Scientist: The antibody fragment covers a patch of strands and loops on a desulfoferrodoxin ferrous iron-binding domain-containing protein, where charged and hydrophobic side chains mingle.

The target is: MANEKDLLAGVNVPEDINNPTDTEKKHLPVIDAHDSASIGEPITVTVEVGKLLKHPNEPAHHIEWLDLYEDKLYLARADFTGGKVNPKVTFEICLKKGGTLRAFACCNLHGVWEGDRKINIV

The starting binder is: VH: QVQLVQSGAEVKKPGASVKVSCKASGYDFTDGSIHWVRQAPGQGLEWMGYIYPKDGATKYNEKFRGKATMTSDTSASTAYMELSSLRSDDTAVYYCARRSLLLMNFLYWGQGTTVTVSS VL: DIVMTQSPSTLSASVGDRVTITCKASQDISDWLAWYQQKPGKAPKLLISDADNLLSGVPSRFSGSGSGTEFTLTISSLQPDDFATYFCQQDYIDPRTFGQGTKLEIK

Predicted starting complex, target first:
């Protein structure tokens, strides 16, 4: 198939966020949180890969790790043991400026994927 | 597939209360907030607040604090909004709405519940 | 509260016209703006997210642009089905607020 994208060439994002492909659904990190947040107050953020469509979770094919950012500010990382840990993690964070939460997740076979979530500032 | 179905129209007298329901289906009810938006006759849209069913917490537009009370019943996949001490200017269509998992804006809306307050 | 001001309040146009509706925010909201279409007796329908991201299933004649404080919704060739009221909405700061609406009347 001459049209296969090189998923290892860089950070992958959906071509059309409104109509993601099955590959995109399996890899896109989904960020769940309250729709509003106050700067400086703790909030709970859950990030999950495979929420839209289940991703394999075996030693040979799994999500290796997940990073969370507030815009360009690094917040935290979770590493996952393939086949043992579902790629779902809950963080407690404090927003410093607000804006867009960005999650990056790495599939050992299919590269790094970015999912974003805007949080409304109070 | 995602669907929000609201309770039927209500006619109330001033001073009464009303409880509007919003039954959700086609997704995990604890995935994200249910928002409430009102539209008075011939008027624009006003955001009233939301409930986050995962933890039951609410956020109100201060304009409606004390007027509206938002609750949810996770076992019934239903959100509720109660309006108290009704006045004629509470006459409006009340919508429930939610975002998708990927967009922050209101992709899914209930059909609306008309509340009429008249003597 | 962030005041969203739409112009014009009412717009009359003919089928085939290019129509532009503007929305001005009282402060910088980045690209945190949505456009909705509402037909009489119906719930609003999301057309555009993040100022310029056209939703799936929305005709390509609709487009959005802008950032910061000024935003536009454009219909490149007006169709009879486009008769409706249009609202912008900011999601940057609570309370979330809508513009007052623009009623588009087809001649």
């Amino acid at each position: 198939m001459a049209n296969e994208k090189d998923l290892l060439a860089g950070v992958n994002v959906p071509e059309d966020i409104n109509n993601p492909t099955d590959t995109e659904k399996k890899h896109l990190p989904v960020i769940d949180a309250h729709d509003s947040a106050s700067i400086g107050e703790p909030i709970t953020v859950t990030v999950e890969v495979g929420k839209l469509l289940k991703h394999p979770n075996e030693p040979a094919h799994h999500i290796e790790w997940l990073d969370l950012y507030e815009d360009k500010l690094y917040l935290a990382r979770a590493d996952f043991t393939g086949g043992k840990v579902n790629p779902k993690v809950t963080f407690e964070i404090c927003l410093k400026k607000g804006g867009t939460l960005r999650a990056f997740a790495c599939c050992n076979l299919h590269g790094v994927w970015e999912g974003d979530r805007k949080i409304n500032i109070v | 597939q995602v669907q929000l179905v609201q309770s039927g129209a209500e006619v109330k007298k001033p001073g009464a209360s009303v409880k509007v329901s919003c039954k959700a289906s086609g997704y995990d009810f604890t995935d994200g907030s249910i928002h409430w938006v009102r539209q008075a006759p011939g008027q624009g849209l006003e955001w009233m607040g939301y409930i986050y069913p995962k933890d039951g917490a609410t956020k109100y537009n201060e304009k409606f604090r004390g007027k509206a009370t938002m609750t949810s019943d996770t076992s019934a996949s239903t959100a509720y909004m109660e309006l108290s001490s009704l006045r004629s200017d509470d006459t409006a269509v009340y919508y429930c709405a939610r975002r998708s998992l990927l967009l922050m804006n209101f992709l899914y809306w209930g059909q609306g519940t008309t509340v009429t307050v008249s003597s | 509260d962030i005041v969203m001001t739409q112009s014009p309040s009412t717009l009359s146009a003919s089928v085939g016209d290019r129509v532009t509706i503007t929305c001005k925010a009282s402060q910088d909201i980045s690209d945190w703006l949505a456009w909705y279409q509402q037909k009489p007796g119906k719930a609003p329908k999301l057309l555009i997210s993040d100022a310029d991201n056209l939703l799936s299933g929305v005709p390509s004649r609709f487009s959005g642009s802008g950032s910061g404080t000024e935003f536009t919704l454009t219909i490149s060739s007006l169709q009879p089905d486009d008769f409706a009221t249009y609202f912008c909405q900011q999601d940057y700061i609570d309370p979330r607020t809508f513009g007052q609406g623009t009623k588009l009347e087809i001649k």

Colleague: Numbering is sequential along each chain. Binder residues are marked heavy or light, and all others are the target's. Structures and outcomes alike come from computation, with nothing measured at the bench.

Scientist: Heavy G32 grazes D32, and heavy A57 grazes H34. What do heavy G32Q and heavy A57R do together?

Colleague: The modelled interface deteriorates sharply, leaving no reliable placement. The larger side chains may crowd this surface, but neither can be blamed individually.

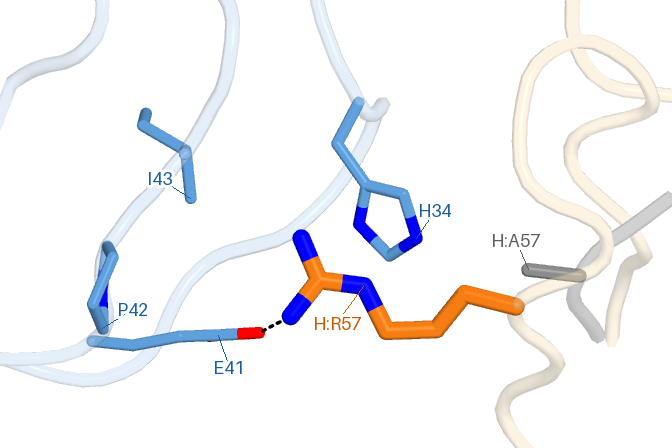
Heavy A57R with target H34, E41, P42 and I43, showing the old side chain gray, the new orange and the target blue. Here and below, any dashes link polar atoms that lie close in one sampled model; a bond that most other predictions lack is treated as absent in the text.

Scientist: What about heavy D55S, where the aspartate hydrogen-bonds to H34?

Colleague: It is predicted to weaken binding greatly. Serine hardly reaches H34, suggesting that the bond matters and needs aspartate's reach or charge.

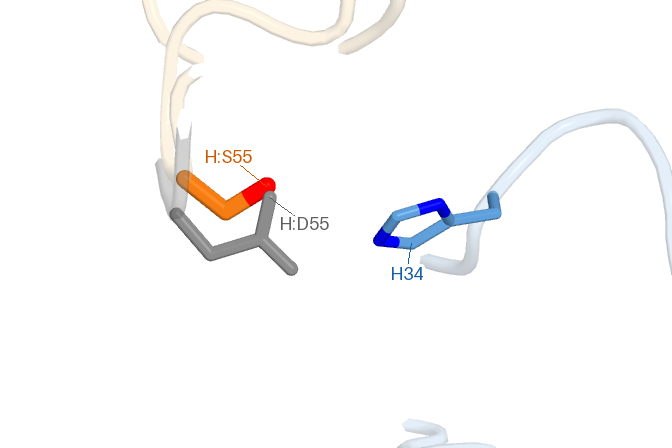
Heavy D55S with target H34.

Scientist: Heavy L102 rests against I17, L28 and L52, while light Y92 bonds through its backbone to N120 and I121. Suppose we combine heavy L102D and light Y92R?

Colleague: The modelled interface improves, making this the working design. Heavy D102 meets I17 and D116 and forms a backbone hydrogen bond with K118, while light R92 only brushes N120 and I121. Elsewhere, heavy D28 gains a salt bridge to K51 and light D31 loses one to K118. A shifted fit may help, but neither change is isolated.

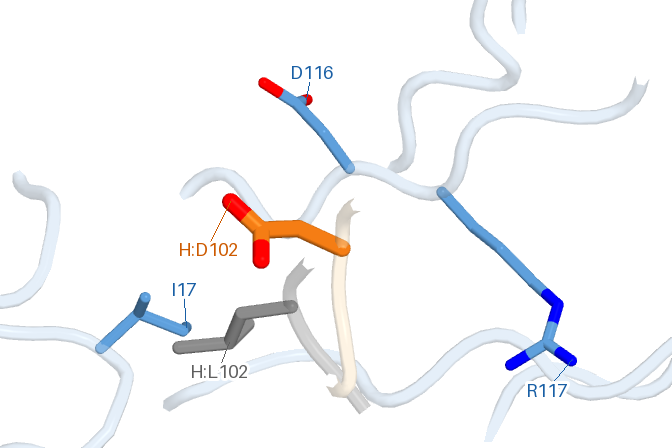
Heavy L102D with target I17, D116 and R117, the old binder overlaid on the new pose.

Scientist: Heavy R99 now pairs with D35, lies against R117 and bonds to K118's backbone. Light D94 bonds to S36, N120 and I121 and touches V122. How does heavy R99V with light D94K fare?

Colleague: Predicted binding weakens drastically, and no trustworthy arrangement emerges. Removing one charge and reversing another probably disrupts this polar network.

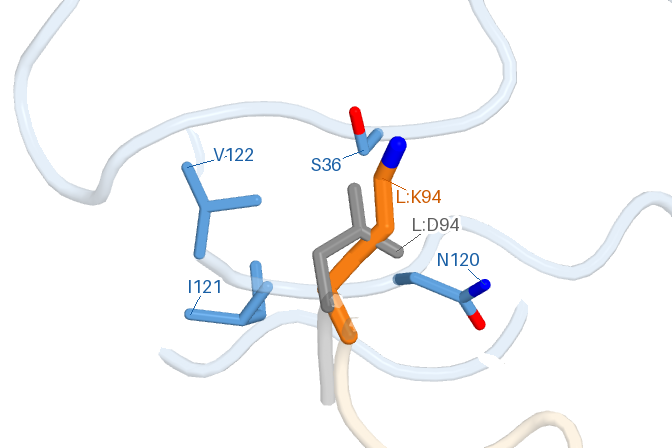
Light D94K with target S36, N120, I121 and V122.

Scientist: And heavy R99H alone, at that same spot by D35, R117 and K118?

Colleague: The modelled interface deteriorates. Histidine hydrogen-bonds to D35 but gives up the salt bridge and the other contacts, plausibly because it is shorter and mostly uncharged.

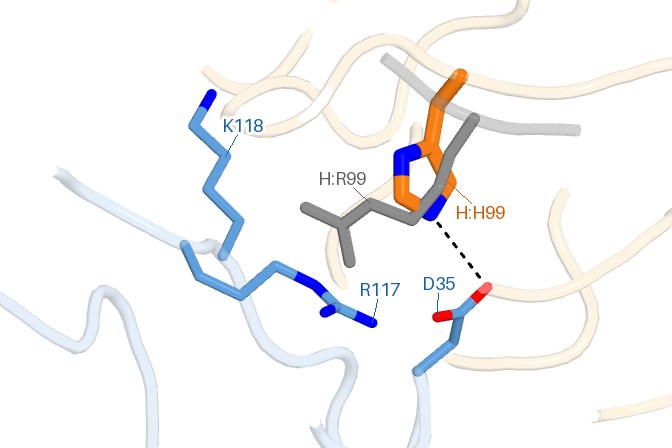
Heavy R99H with target D35, R117 and K118.

Scientist: Take light D94N, at the aspartate bonding to S36, N120 and I121.

Colleague: That is predicted to weaken binding severely, with the binder's position left uncertain. Asparagine is about the same size, so the negative carboxylate appears to be what counts.

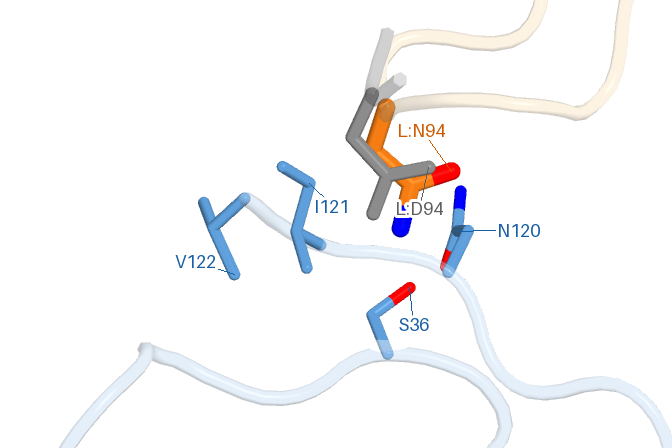
Light D94N overlaid on the earlier pose, with target S36, N120, I121 and V122.

Scientist: Light D50 forms a salt bridge with K118. What follows from light D50Y?

Colleague: Binding is expected to weaken. Tyrosine lies against K118, but that packing apparently cannot replace the charge pair.

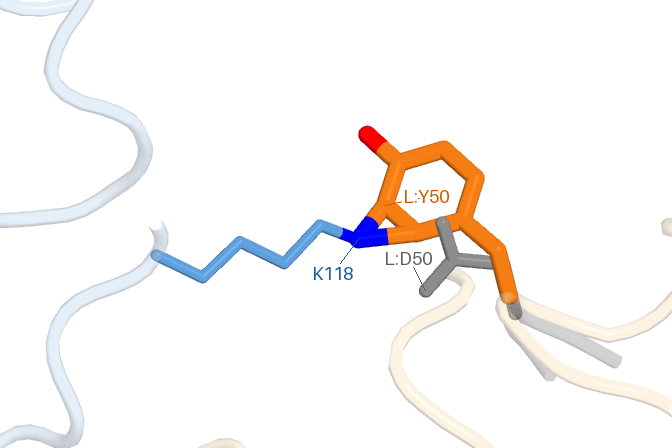
Light D50Y with target K118.

Scientist: Heavy M104 contacts D35, K118 and N120, and light S56 hydrogen-bonds to D16. What of heavy M104Y plus light S56R?

Colleague: Here the modelled interface deteriorates. Light R56 makes a salt bridge with D16, but heavy Y104 retains only K118, and heavy D102 loses its backbone bond. The ring may fit poorly, though either change could be responsible.

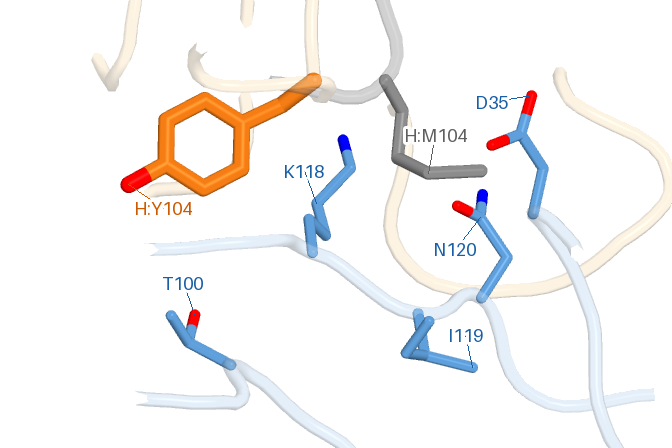
Heavy M104Y with target D35, K118 and N120.

Scientist: Suppose heavy R99H, replacing D35's salt-bridge partner, comes with light R92V, where arginine skims N120 and I121?

Colleague: The pair is predicted to weaken binding greatly, and no dependable complex results. Histidine alone does less harm, so valine probably adds to the damage.

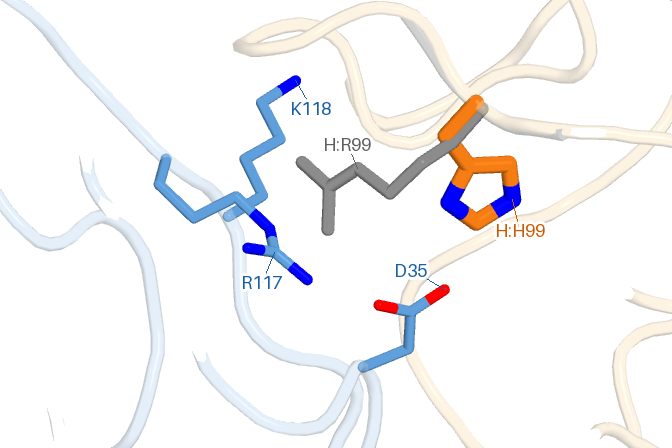
Heavy R99H with target D35, R117 and K118.

Scientist: Heavy T30 scarcely meets D32, while heavy D102 contacts I17, D116 and K118. How about heavy T30F with heavy D102L?

Colleague: This variant is predicted to strengthen binding and becomes the working design. The restored leucine settles against I17, L28 and L52, a likely hydrophobic match, and light D31 regains its salt bridge to K118. Heavy F30 still hardly meets D32, so its share is unclear.

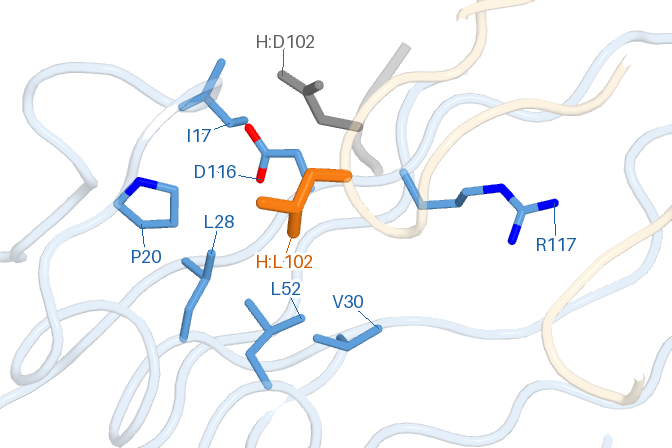
Heavy D102L with target I17, L28, L52 and D116.

Scientist: Heavy G32 lightly touches D32, and light R92 now shares a backbone bond with I121. What happens with heavy G32R and light R92Y?

Colleague: The modelled interface deteriorates badly, with no convincing placement. The starting binder accommodates that tyrosine, so suspicion falls on replacing glycine, perhaps for lack of room.

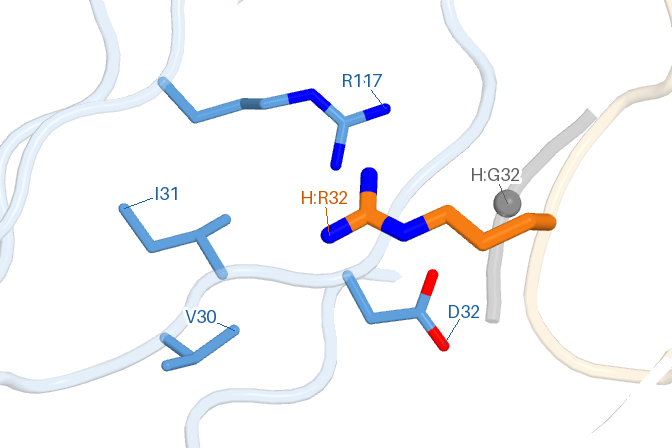
Heavy G32R with target V30, I31, D32 and R117.

Scientist: Heavy D31 pairs with K51, and light R96 bonds to D35's backbone, S36 and N120. What do heavy D31Y and light R96Y give?

Colleague: Weaker predicted binding. Heavy Y31 contacts V30, D32 and K51 and bonds to E48, while light Y96 keeps only N120. The lost salt bridge and hydrogen bonds seem to outweigh the additions.

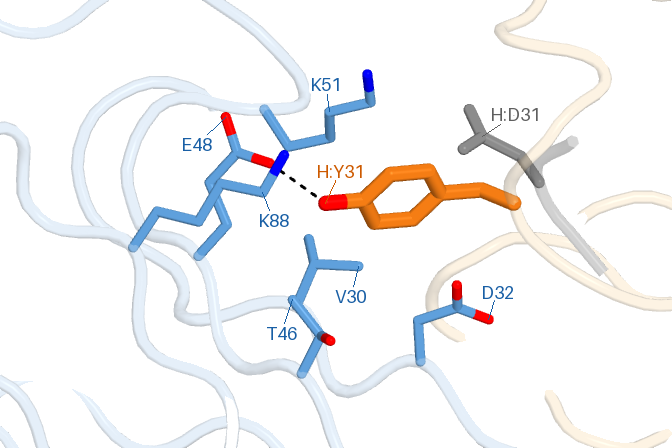
Heavy D31Y with target V30, D32, E48 and K51.

Scientist: And light L55A, where leucine just brushes N18?

Colleague: The modelled interface is essentially unchanged, and the working design keeps leucine. Alanine brushes N18 too, suggesting that this side chain contributes little.

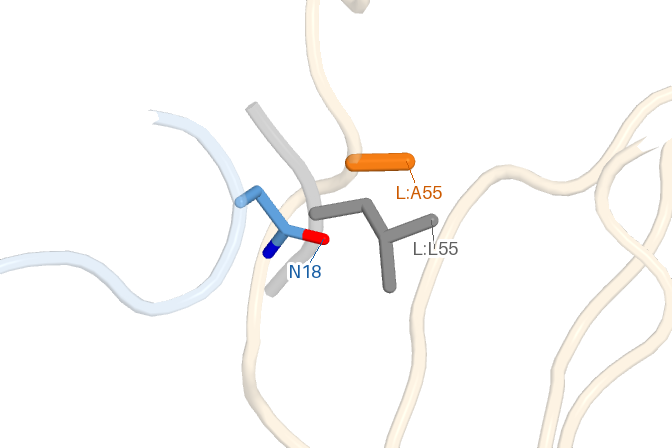
Light L55A with target N18.

Scientist: Heavy Y50 covers H34, D35 and S36, bonding to H34 and S36's backbone. Light S56 now grazes D16 and N18. How do heavy Y50H and light S56R fare?

Colleague: They are predicted to weaken binding. Histidine keeps D35 and bonds to S36 but loses H34, while light R56 bonds to N19. Tyrosine's reach may be missed, although both variants containing light R56 lose ground.

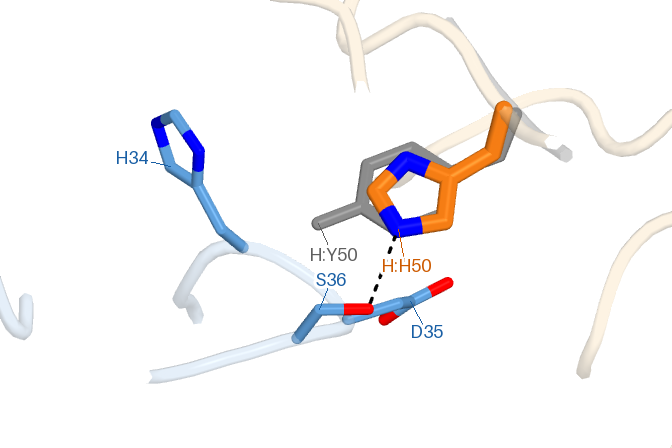
Heavy Y50H with target H34, D35 and S36.

Scientist: Heavy M104 now leans on K118. What does heavy M104S do?

Colleague: The modelled interface improves, and the change is kept. Serine hardly contacts K118, while heavy L103 gains I17 and heavy L102 loses L28. A smaller residue may let the loop settle, though the contacts don't clearly explain the gain.

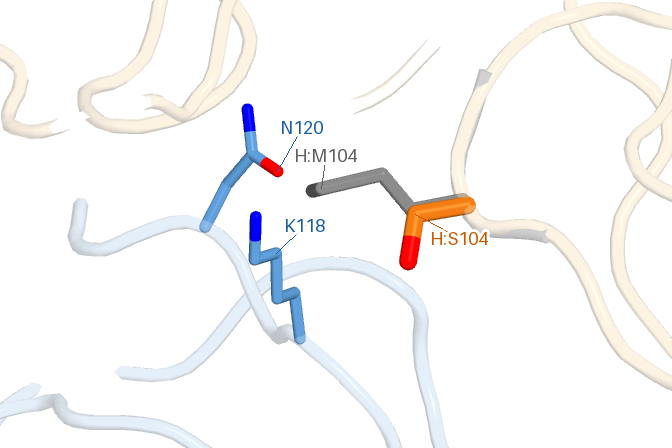
Heavy M104S with target K118 and N120.

Scientist: Which design comes out best overall?

Colleague: The one carrying heavy T30F, heavy M104S and light Y92R. Its modelled interface is confidently placed and greatly improved over the start.

Its sequence is: VH: QVQLVQSGAEVKKPGASVKVSCKASGYDFFDGSIHWVRQAPGQGLEWMGYIYPKDGATKYNEKFRGKATMTSDTSASTAYMELSSLRSDDTAVYYCARRSLLLSNFLYWGQGTTVTVSS VL: DIVMTQSPSTLSASVGDRVTITCKASQDISDWLAWYQQKPGKAPKLLISDADNLLSGVPSRFSGSGSGTEFTLTISSLQPDDFATYFCQQDRIDPRTFGQGTKLEIK

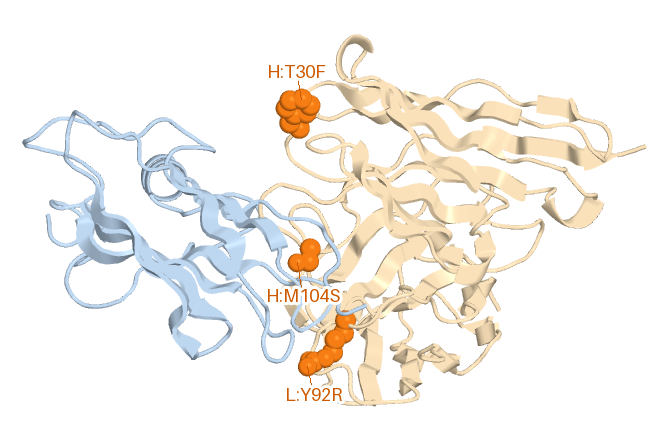
The final complex, with the target pale blue, the binder pale orange and side chains that differ from the start as orange spheres.

Scientist: So what does this target want from a binder?

Colleague: Most clearly, the predictions favor carboxylates at heavy D55 facing H34, light D94 facing S36 and N120, and light D50 facing K118, plus arginine at heavy R99 near D35 and R117.

Paired changes more tentatively support heavy Y50's aromatic reach to H34, heavy D31's charge beside K51, light R96's hydrogen bonds, and hydrophobic heavy L102 against I17 and L52. Heavy F30 and light R92 belong to the best combination, without individual proof of benefit.

The predictions also favor small residues at heavy S104 and probably heavy G32. They argue against adding bulk there, and against trading salt bridges or hydrogen bonds for packing alone.